# Shaping a minibinder against an NAD(P)-binding protein

The target was an NAD(P)-binding domain-containing protein from Hyphomicrobiales, and the chain used here may be a single domain of it.

Target sequence: MSPDDATRLFEECRSDCDVVSTIGGVSADGRRADDEGNINFINAAVKAGIRGRFLLVTSIGCGDMAPFRSERAIAAFGAAVDAKTRAEDYLRVSGLSWTILRPGGLRSEPGTGRGVLSTDPALHGFISRFDVAQLAQRILRDPATIGRAFAAVDQDAAHSVNPLDPFPLQLS

The starting design was a 72-residue minibinder: DFDFDDADEIADKIILDVLKLLFSSMDDDDDFDASKYVLVIQRKPGKLKAYFVDLDGKGKPRVPEPFTFDLQ

Modelled complex:
């Protein structure tokens, strides 16, 4: 991506903008947007001098969660999860103030207010899209989340071989 | 009308509503496909701007208008 493209993508928000990427799937030209699209936006954010948060939304199963994926999940989502993991790896070394958010299975139901973040790589579960939005907002306001990757689940729909140990987000 | 504490509360509520829009549209094949966009949020004293940037390099928001809010 050229310098002019980066400037046009982040016009007038060079230093104090927060960026939230939900990029995924396959772009119109057949390339994996989970990987190349996110990397292009990460490069654009670096080039534009973005100093706010870059919040990359991926999924449970990415990164250090990969050994805990079920065979069913690998068969259904493996290519997408692997591409998102490459984007995570790129973001980690970008120099941006980054956070990675890995939601569990998304529900299109009202929020319960019971969404939690966890660094447990064995965590599985489900969460309302509205509770993910609340967690994302809290991440953007909490400096302790910089440079961390979190799974996000509803605590009543969480499953792990480990006890649930929620990350202590700053009170709102 | 507003004091500074009220303006911050209003900005936080607007940001949450925009994030709810973004996440409610993930993995949705309807009119707005969040998988193709990056959300940009700019918060300045007295002003909040939020907009979506198209992945395909068009460099323009895909929502009808950027959300710009005067918080004074």
């Amino acid at each position: 991506m050229s310098p002019d493209d980066a400037t046009r993508l982040f016009e007038e928000c060079r230093s104090d903008c927060d960026v939230v990427s939900t990029i995924g799937g396959v772009s119109a030209d057949g390339r994996r947007a989970d990987d190349e699209g996110n990397i292009n936006f990460i490069n654009a954010a670096v080039k534009a001098g973005i100093r706010g948060r870059f919040l990359l939304v991926t999924s449970i199963g990415c990164g250090d969660m990969a050994p805990f994926r079920s065979e069913r999940a690998i068969a259904a989502f493996g290519a997408a999860v692997d591409a998102k993991t490459r984007a995570e790896d790129y973001l980690r070394v970008s120099g941006l103030s980054w956070t990675i958010l890995r939601p569990g299975g998304l529900r299109s139901e009202p929020g319960t207010g019971r969404g939690v973040l966890s660094t447990d790589p064995a965590l599985h579960g489900f969460i309302s899209r509205f509770d993910v939005a609340q967690l994302a907002q809290r991440i953007l306001r909490d400096p302790a989340t910089i440079g961390r990757a979190f799974a996000a689940v509803d605590q009543d729909a969480a499953h792990s071989v480990n006890p649930l140990d929620p990350f202590p987000l700053q009170l709102s | 009308d507003f004091d500074f504490d009220d303006a911050d509360e209003i900005a936080d509520k607007i940001i949450l509503d925009v994030l709810k829009l973004l996440f409610s549209s993930m993995d949705d094949d309807d009119d707005f496909d969040a998988s193709k966009y990056v959300l940009v949020i700019q918060r300045k004293p007295g002003k909040l701007k939020a907009y979506f940037v198209d992945l395909d390099g068009k460099g323009k928001p895909r929502v009808p208008e950027p959300f710009t809010f005067d918080l004074q």

The site combined an exposed strand edge with the helices on either side. The binder's first strand paired with the target's backbone at D18 and V20. Its helix laid L16, L19 and F23 against the target surface around A133 and A136, while its second strand brought V53 and L55 up to target F41.

All structures and outcomes here were computed, by comparing predicted interfaces, and none was measured. Every substitution was made in the binder, and each design was judged against the baseline, meaning the best design up to that point.

## 1. V53→I

V53→I performed on a par with the starting design in silico. Valine at this second-strand position had rested against target F41. Isoleucine, also β-branched but one carbon larger, kept that contact and reached target L9 as well. Elsewhere, binder Q42 lost its hydrogen bond to the backbone of target E12. There appeared to be room for the extra carbon but no net reward, and valine stayed.

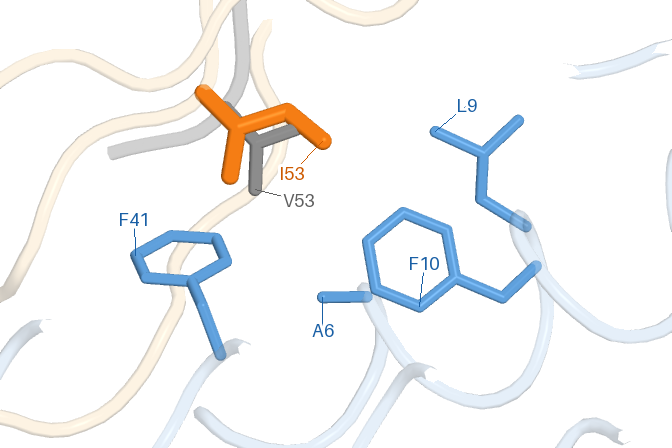
V53→I with target A6, L9, F10 and F41, showing the old side chain in gray, the new one in orange and target residues in blue. Only one of the repeated predictions is pictured each time, with dashes for its possible hydrogen bonds; the text counts only contacts that most of the models share.

## 2. P61→A

The design carrying P61→A outperformed the baseline in silico. Proline, in the third strand, had made no steady contact with the target, whereas alanine settled against target F41. Proline lacks an amide hydrogen and restricts the backbone, so removing it may have let the strand sit more comfortably.

The effect extended to a distant loop, where binder F32 gained contacts with target F77, A80 and K84. Meanwhile, binder A34 lost its backbone hydrogen bond to target T22, and binder L16 drew away from target Q137. The new aromatic packing plausibly outweighed those losses, and this design became the baseline.

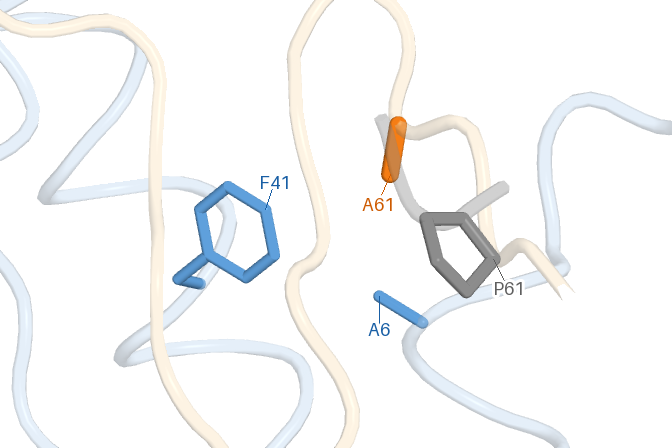
P61→A near target A6 and F41, with the old binder superimposed on the new pose.

## 3. F32→K

With F32→K, the design underperformed by a wide margin in silico. The phenylalanine had nestled among target S59, F77, A80, V81 and K84, a largely nonpolar patch. Lysine left it altogether and only grazed target V26. A new salt bridge between binder D31 and target R32 did not make up the difference. The likely reason was that a flexible, charged side chain could not replace a ring buried against hydrophobic groups. F32 was retained.

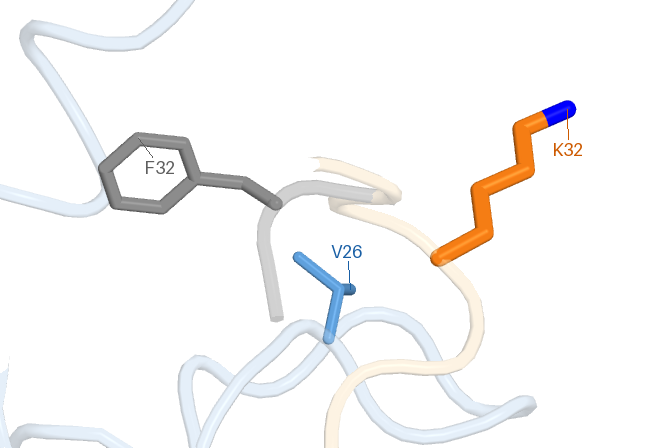
F32→K and target V26, with the old binder overlaid on the new pose.

## 4. K36→F

K36→F also underperformed the baseline heavily in silico. Locally it looked attractive: the loop lysine had only brushed target I23, while phenylalanine pressed against both I23 and A33 of the target. But the preceding loop rearranged. Binder F32 lost target F77, binder D30 moved up to that residue instead, and binder D28 gave up a salt bridge with target R129. Accommodating the new ring seemed to cost more than it earned, so it was dropped.

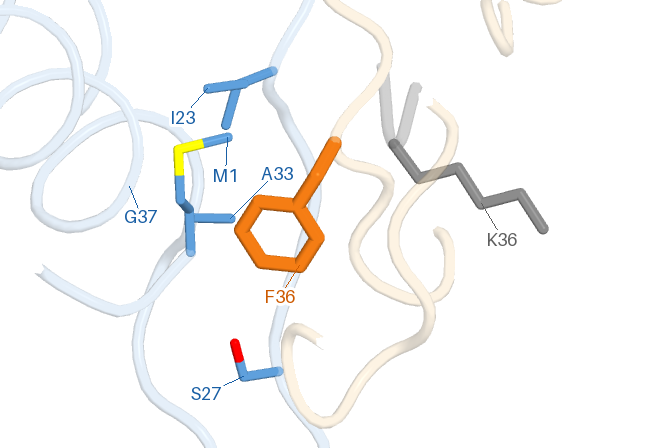
K36→F among target I23, S27, A33 and G37.

## 5. L55→Q/G59→F

The pair L55→Q/G59→F underperformed in silico and was not kept. Leucine in the second strand had covered target I23 and F41, but glutamine only skimmed target G37 and F41. The third-strand phenylalanine, like the glycine it replaced, found no steady partner. Binder F32 also came away from target F77, A80 and K84. A polar amide was probably a poor match for leucine's hydrophobic neighbors, although this design could not apportion the loss between the two substitutions.

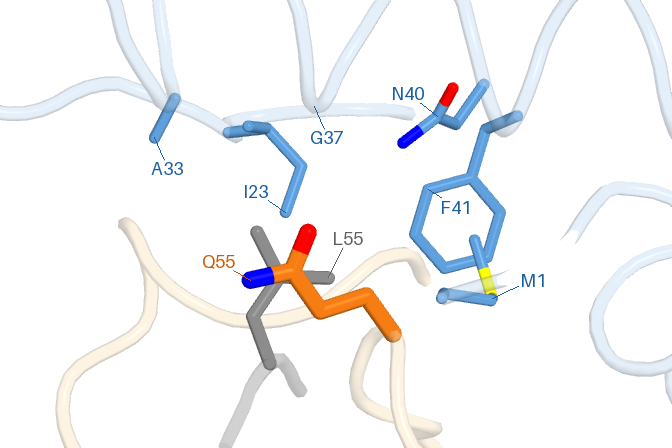
L55→Q with target I23, G37, N40 and F41.

## 6. S24→E/K60→N

In silico, S24→E/K60→N came out level with the baseline. The helix serine had made only glancing contact with target R129 and F130, and glutamate leaned on F130 without forming a salt bridge to the arginine. In the third strand, lysine had touched target P3, whereas asparagine met target M1 and hydrogen-bonded to the backbone of target S2. These peripheral exchanges apparently added little, and neither substitution was carried forward.

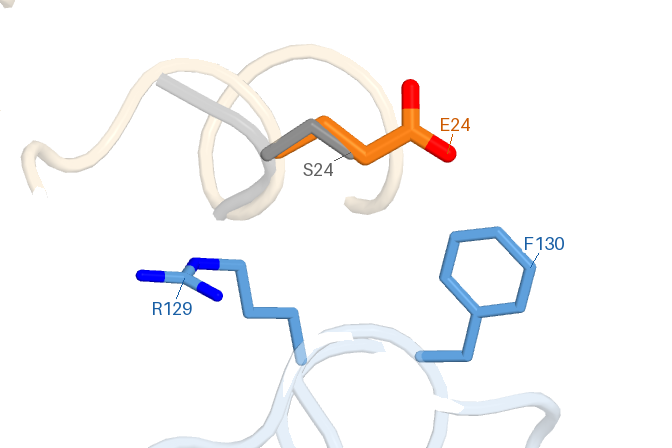
S24→E beside target R129 and F130.

## 7. G59→F

Made alone, G59→F underperformed the baseline in silico. Glycine had had no steady contact, and the ring managed only a light touch on target M1 and D5. Binder F32 again lost target F77 and A80, and the salt bridge from binder D28 to target R129 disappeared, although binder K49 gained one with target E12. In this background the bulky residue seemed to disturb the pose without finding a seat of its own, and it was set aside. The glutamine of design 5 had therefore not been needed to produce a loss.

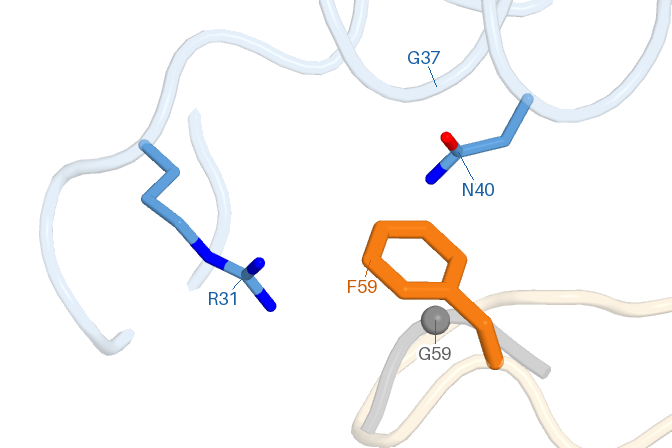
G59→F near target R31, G37 and N40, with the old binder superimposed on the new pose.

## 8. F23→K

F23→K underperformed drastically in silico. This helix phenylalanine had sat among target V57, R129, V132, A133 and A136, with its backbone hydrogen-bonded to R129. The lysine variant could not be placed on the target with any confidence, so no new contacts could be read from it. Putting a positive charge into a mostly hydrophobic pocket, next to an arginine, presumably removed a principal anchor. The baseline kept F23.

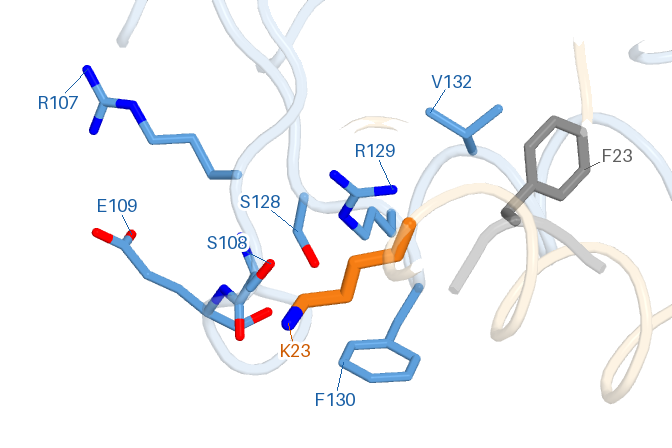
F23→K near target R129, F130 and V132, with the variant laid onto the earlier design's pose.

## 9. A34→Q/I41→K

The design combining A34→Q/I41→K underperformed sharply in silico and was discarded. The loop alanine had lain against target G24, and glutamine touched target S27 instead. In the first strand, lysine preserved isoleucine's backbone pairing with target D18 and added a salt bridge to it. Yet binder F32 lost target F77, A80 and K84. Either the larger loop residue or the loss of a strand-favoring isoleucine might have been responsible, since neither was tested alone. The new ion pair was not enough to rescue the design.

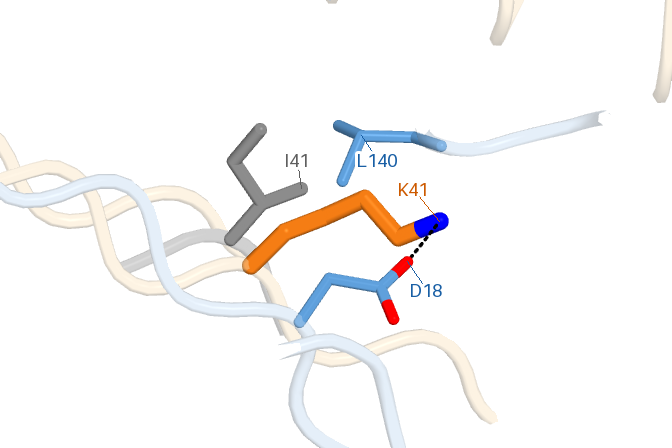
I41→K with target D18 and L140.

## 10. K36→R

K36→R matched the baseline in silico. Arginine, like lysine, made only passing contact with target I23. Binder F32 lost its contact with target K84 but held the rest of its patch. Set beside design 4, this suggested that position 36 accepted a long, charged side chain more readily than an aromatic one that pushed into the interface. Lysine remained.

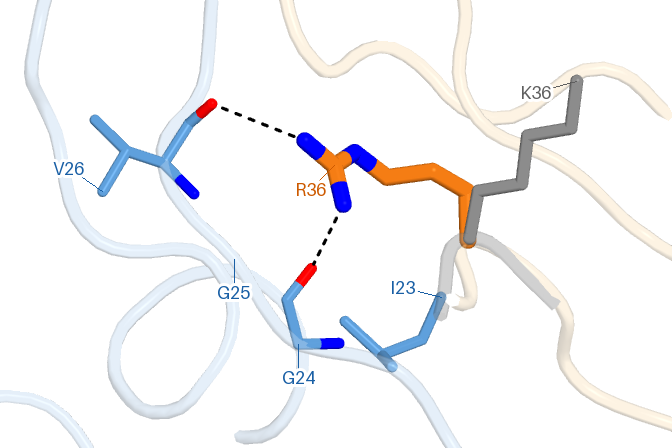
K36→R alongside target I23, G24, G25 and V26.

## 11. A61→P/V63→L

A61→P/V63→L underperformed the baseline by a large margin in silico. The restored proline touched target D5, where alanine had reached target F41. In the following loop, valine had contacted target D5, but leucine had no steady partner. Binder F32 withdrew from target F77 and A80, while binder A34 regained its hydrogen bond to target T22, largely reversing the shift seen in design 2. That fitted a preference for alanine at position 61, though the leucine may have contributed to the loss. Both substitutions were rejected.

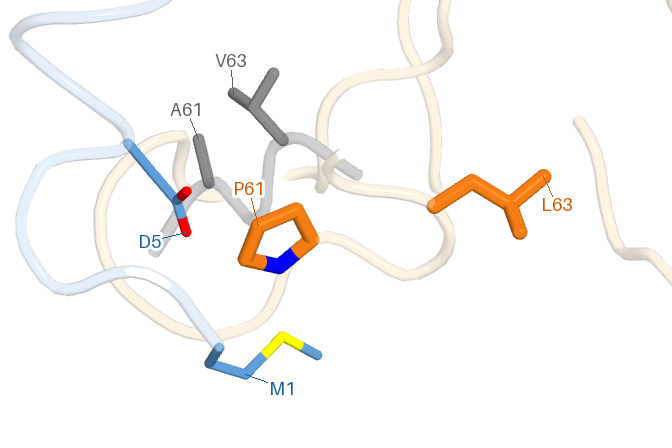
A61→P/V63→L near target M1 and D5, with the old binder overlaid on the new pose.

## 12. V53→M

Despite its modest size, V53→M underperformed in silico. Methionine kept valine's contact with target F41 and extended to target A6 and F10, but binder F32 lost target F77, A80 and K84. Because isoleucine had been tolerated here, the position appeared to prefer a compact, β-branched residue. The longer chain may have nudged the sheet enough to unseat the distant loop. Valine stayed in place.

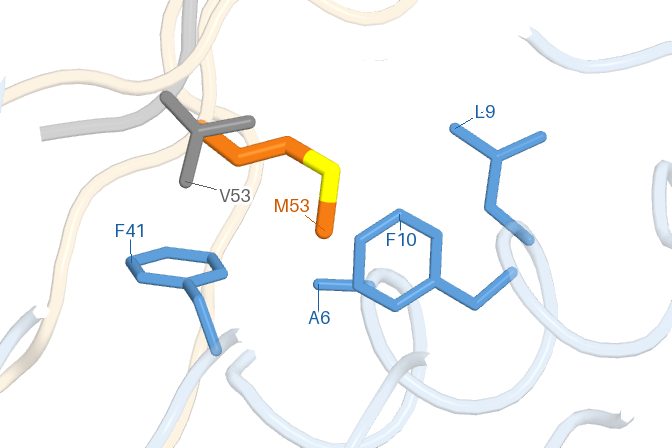
V53→M among target A6, L9, F10 and F41.

## 13. G57→D/G59→F

Together, G57→D/G59→F outperformed the baseline in silico. The loop glycine at 57 had lightly touched target S27, A28 and D29, and aspartate brushed only S27. Position 59 went from no steady contact to a ring enclosed by target S27, R31, R32, A33 and E36, with a backbone hydrogen bond to target N40. Binder F32 stayed on its patch, and binder S35 gained backbone pairing with target T22.

The same phenylalanine had found no such seat in designs 5 and 7. Aspartate often favors turns, so it may have shaped the loop to present the ring to the target's alanine and the aliphatic parts of nearby charged side chains. G57→D was never tested alone, so the gain belonged to the pair, which entered the baseline.

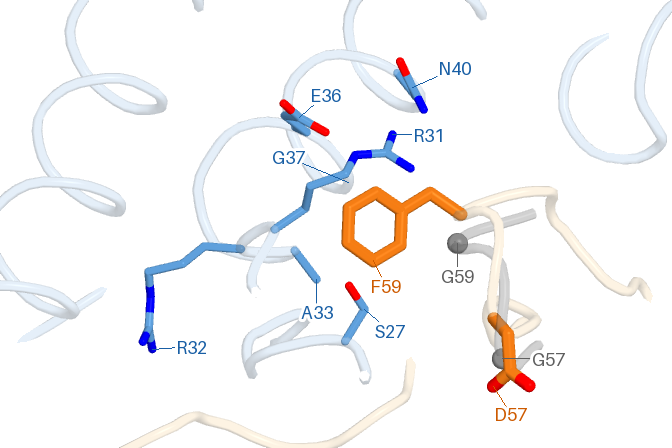
G57→D/G59→F with target S27, R31, R32, A33, E36 and N40.

## 14. D27→L

D27→L neither outperformed nor underperformed the new baseline in silico. Aspartate and leucine at this loop position both merely skirted target R129, and the only contact gained was between binder F59 and target M1. The side chain was probably too exposed for either charge or hydrophobicity to matter much. Aspartate was kept.

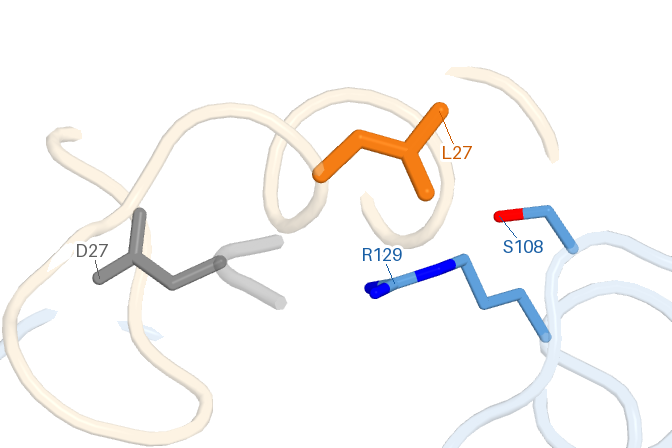
D27→L near target S108 and R129.

## 15. S24→E

On its own, S24→E left performance essentially unchanged in silico. Serine had grazed target R129 and F130, and glutamate grazed only R129. As in design 6, placing an acid near that arginine yielded no salt bridge, perhaps because both remained well solvated. The substitution was not adopted.

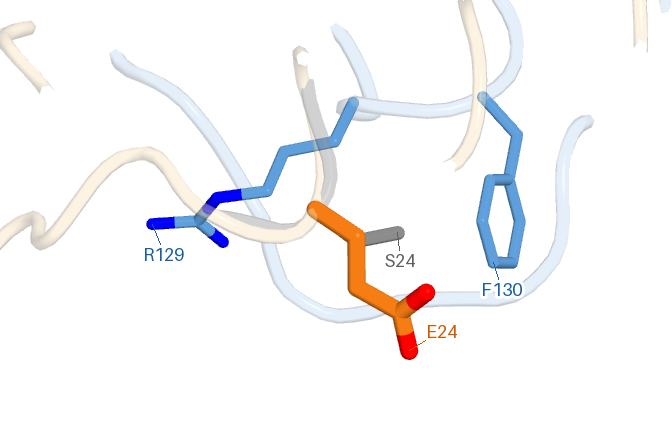
S24→E next to target R129 and F130.

## 16. D28→E

D28→E tied with the baseline in silico, near enough. By this stage the loop aspartate was only in marginal contact with target R129, and the longer glutamate had no steady contact at all. Their earlier salt bridge thus seemed dispensable in this background, and the baseline stood.

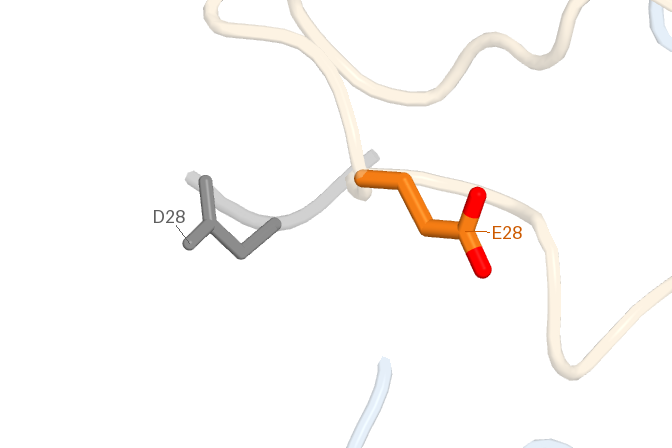
D28→E, with the old binder superimposed on the new pose and no target residue close enough to be drawn.

## What the target wanted

The best binder was design 13, which carried G57→D/G59→F/P61→A. It far outperformed the starting design in silico, and its interface was predicted with confidence.

Final sequence: DFDFDDADEIADKIILDVLKLLFSSMDDDDDFDASKYVLVIQRKPGKLKAYFVDLDDKFKARVPEPFTFDLQ

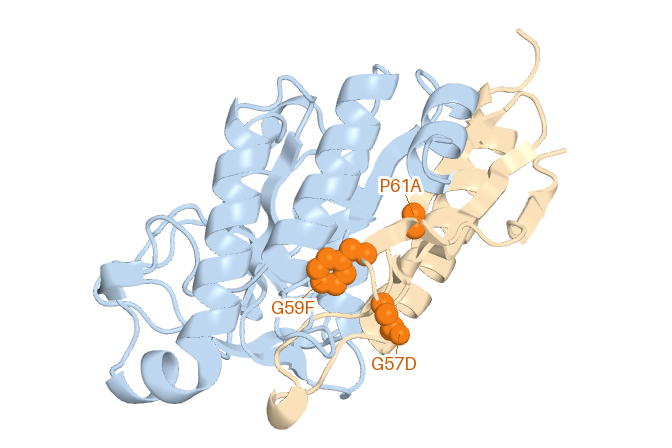
The final complex, with the target in pale blue, the binder in pale orange and side chains that differ from the start as orange spheres.

The predictions favored a backbone-paired strand flanked by hydrophobic anchors. Binder Y37, L39, I41 and R43 paired with target T22, V20, D18 and D16. On the helix, binder L16 and L19 covered the surface around target A133, and F23 filled the pocket by target V57 and V132. Binder F32 occupied the patch at target F77, A80 and V81. Both ring positions fared badly with lysine, and F32 lost target F77 in every underperforming design that could be placed.

Around target F41, the predictions favored modest nonpolar side chains on the binder: valine or isoleucine at 53, alanine at 61 and, less conclusively, leucine at 55. Phenylalanine at 59 paid off only alongside aspartate at 57. The binder's rim positions 24, 27 and 28 were indifferent to the changes tried, and 36 accepted lysine or arginine.

The changes to avoid were charge in the aromatic pockets, proline at 61, methionine at 53 and phenylalanine at 36. More generally, the predictions disfavored extra local contacts that came at the price of an anchor elsewhere.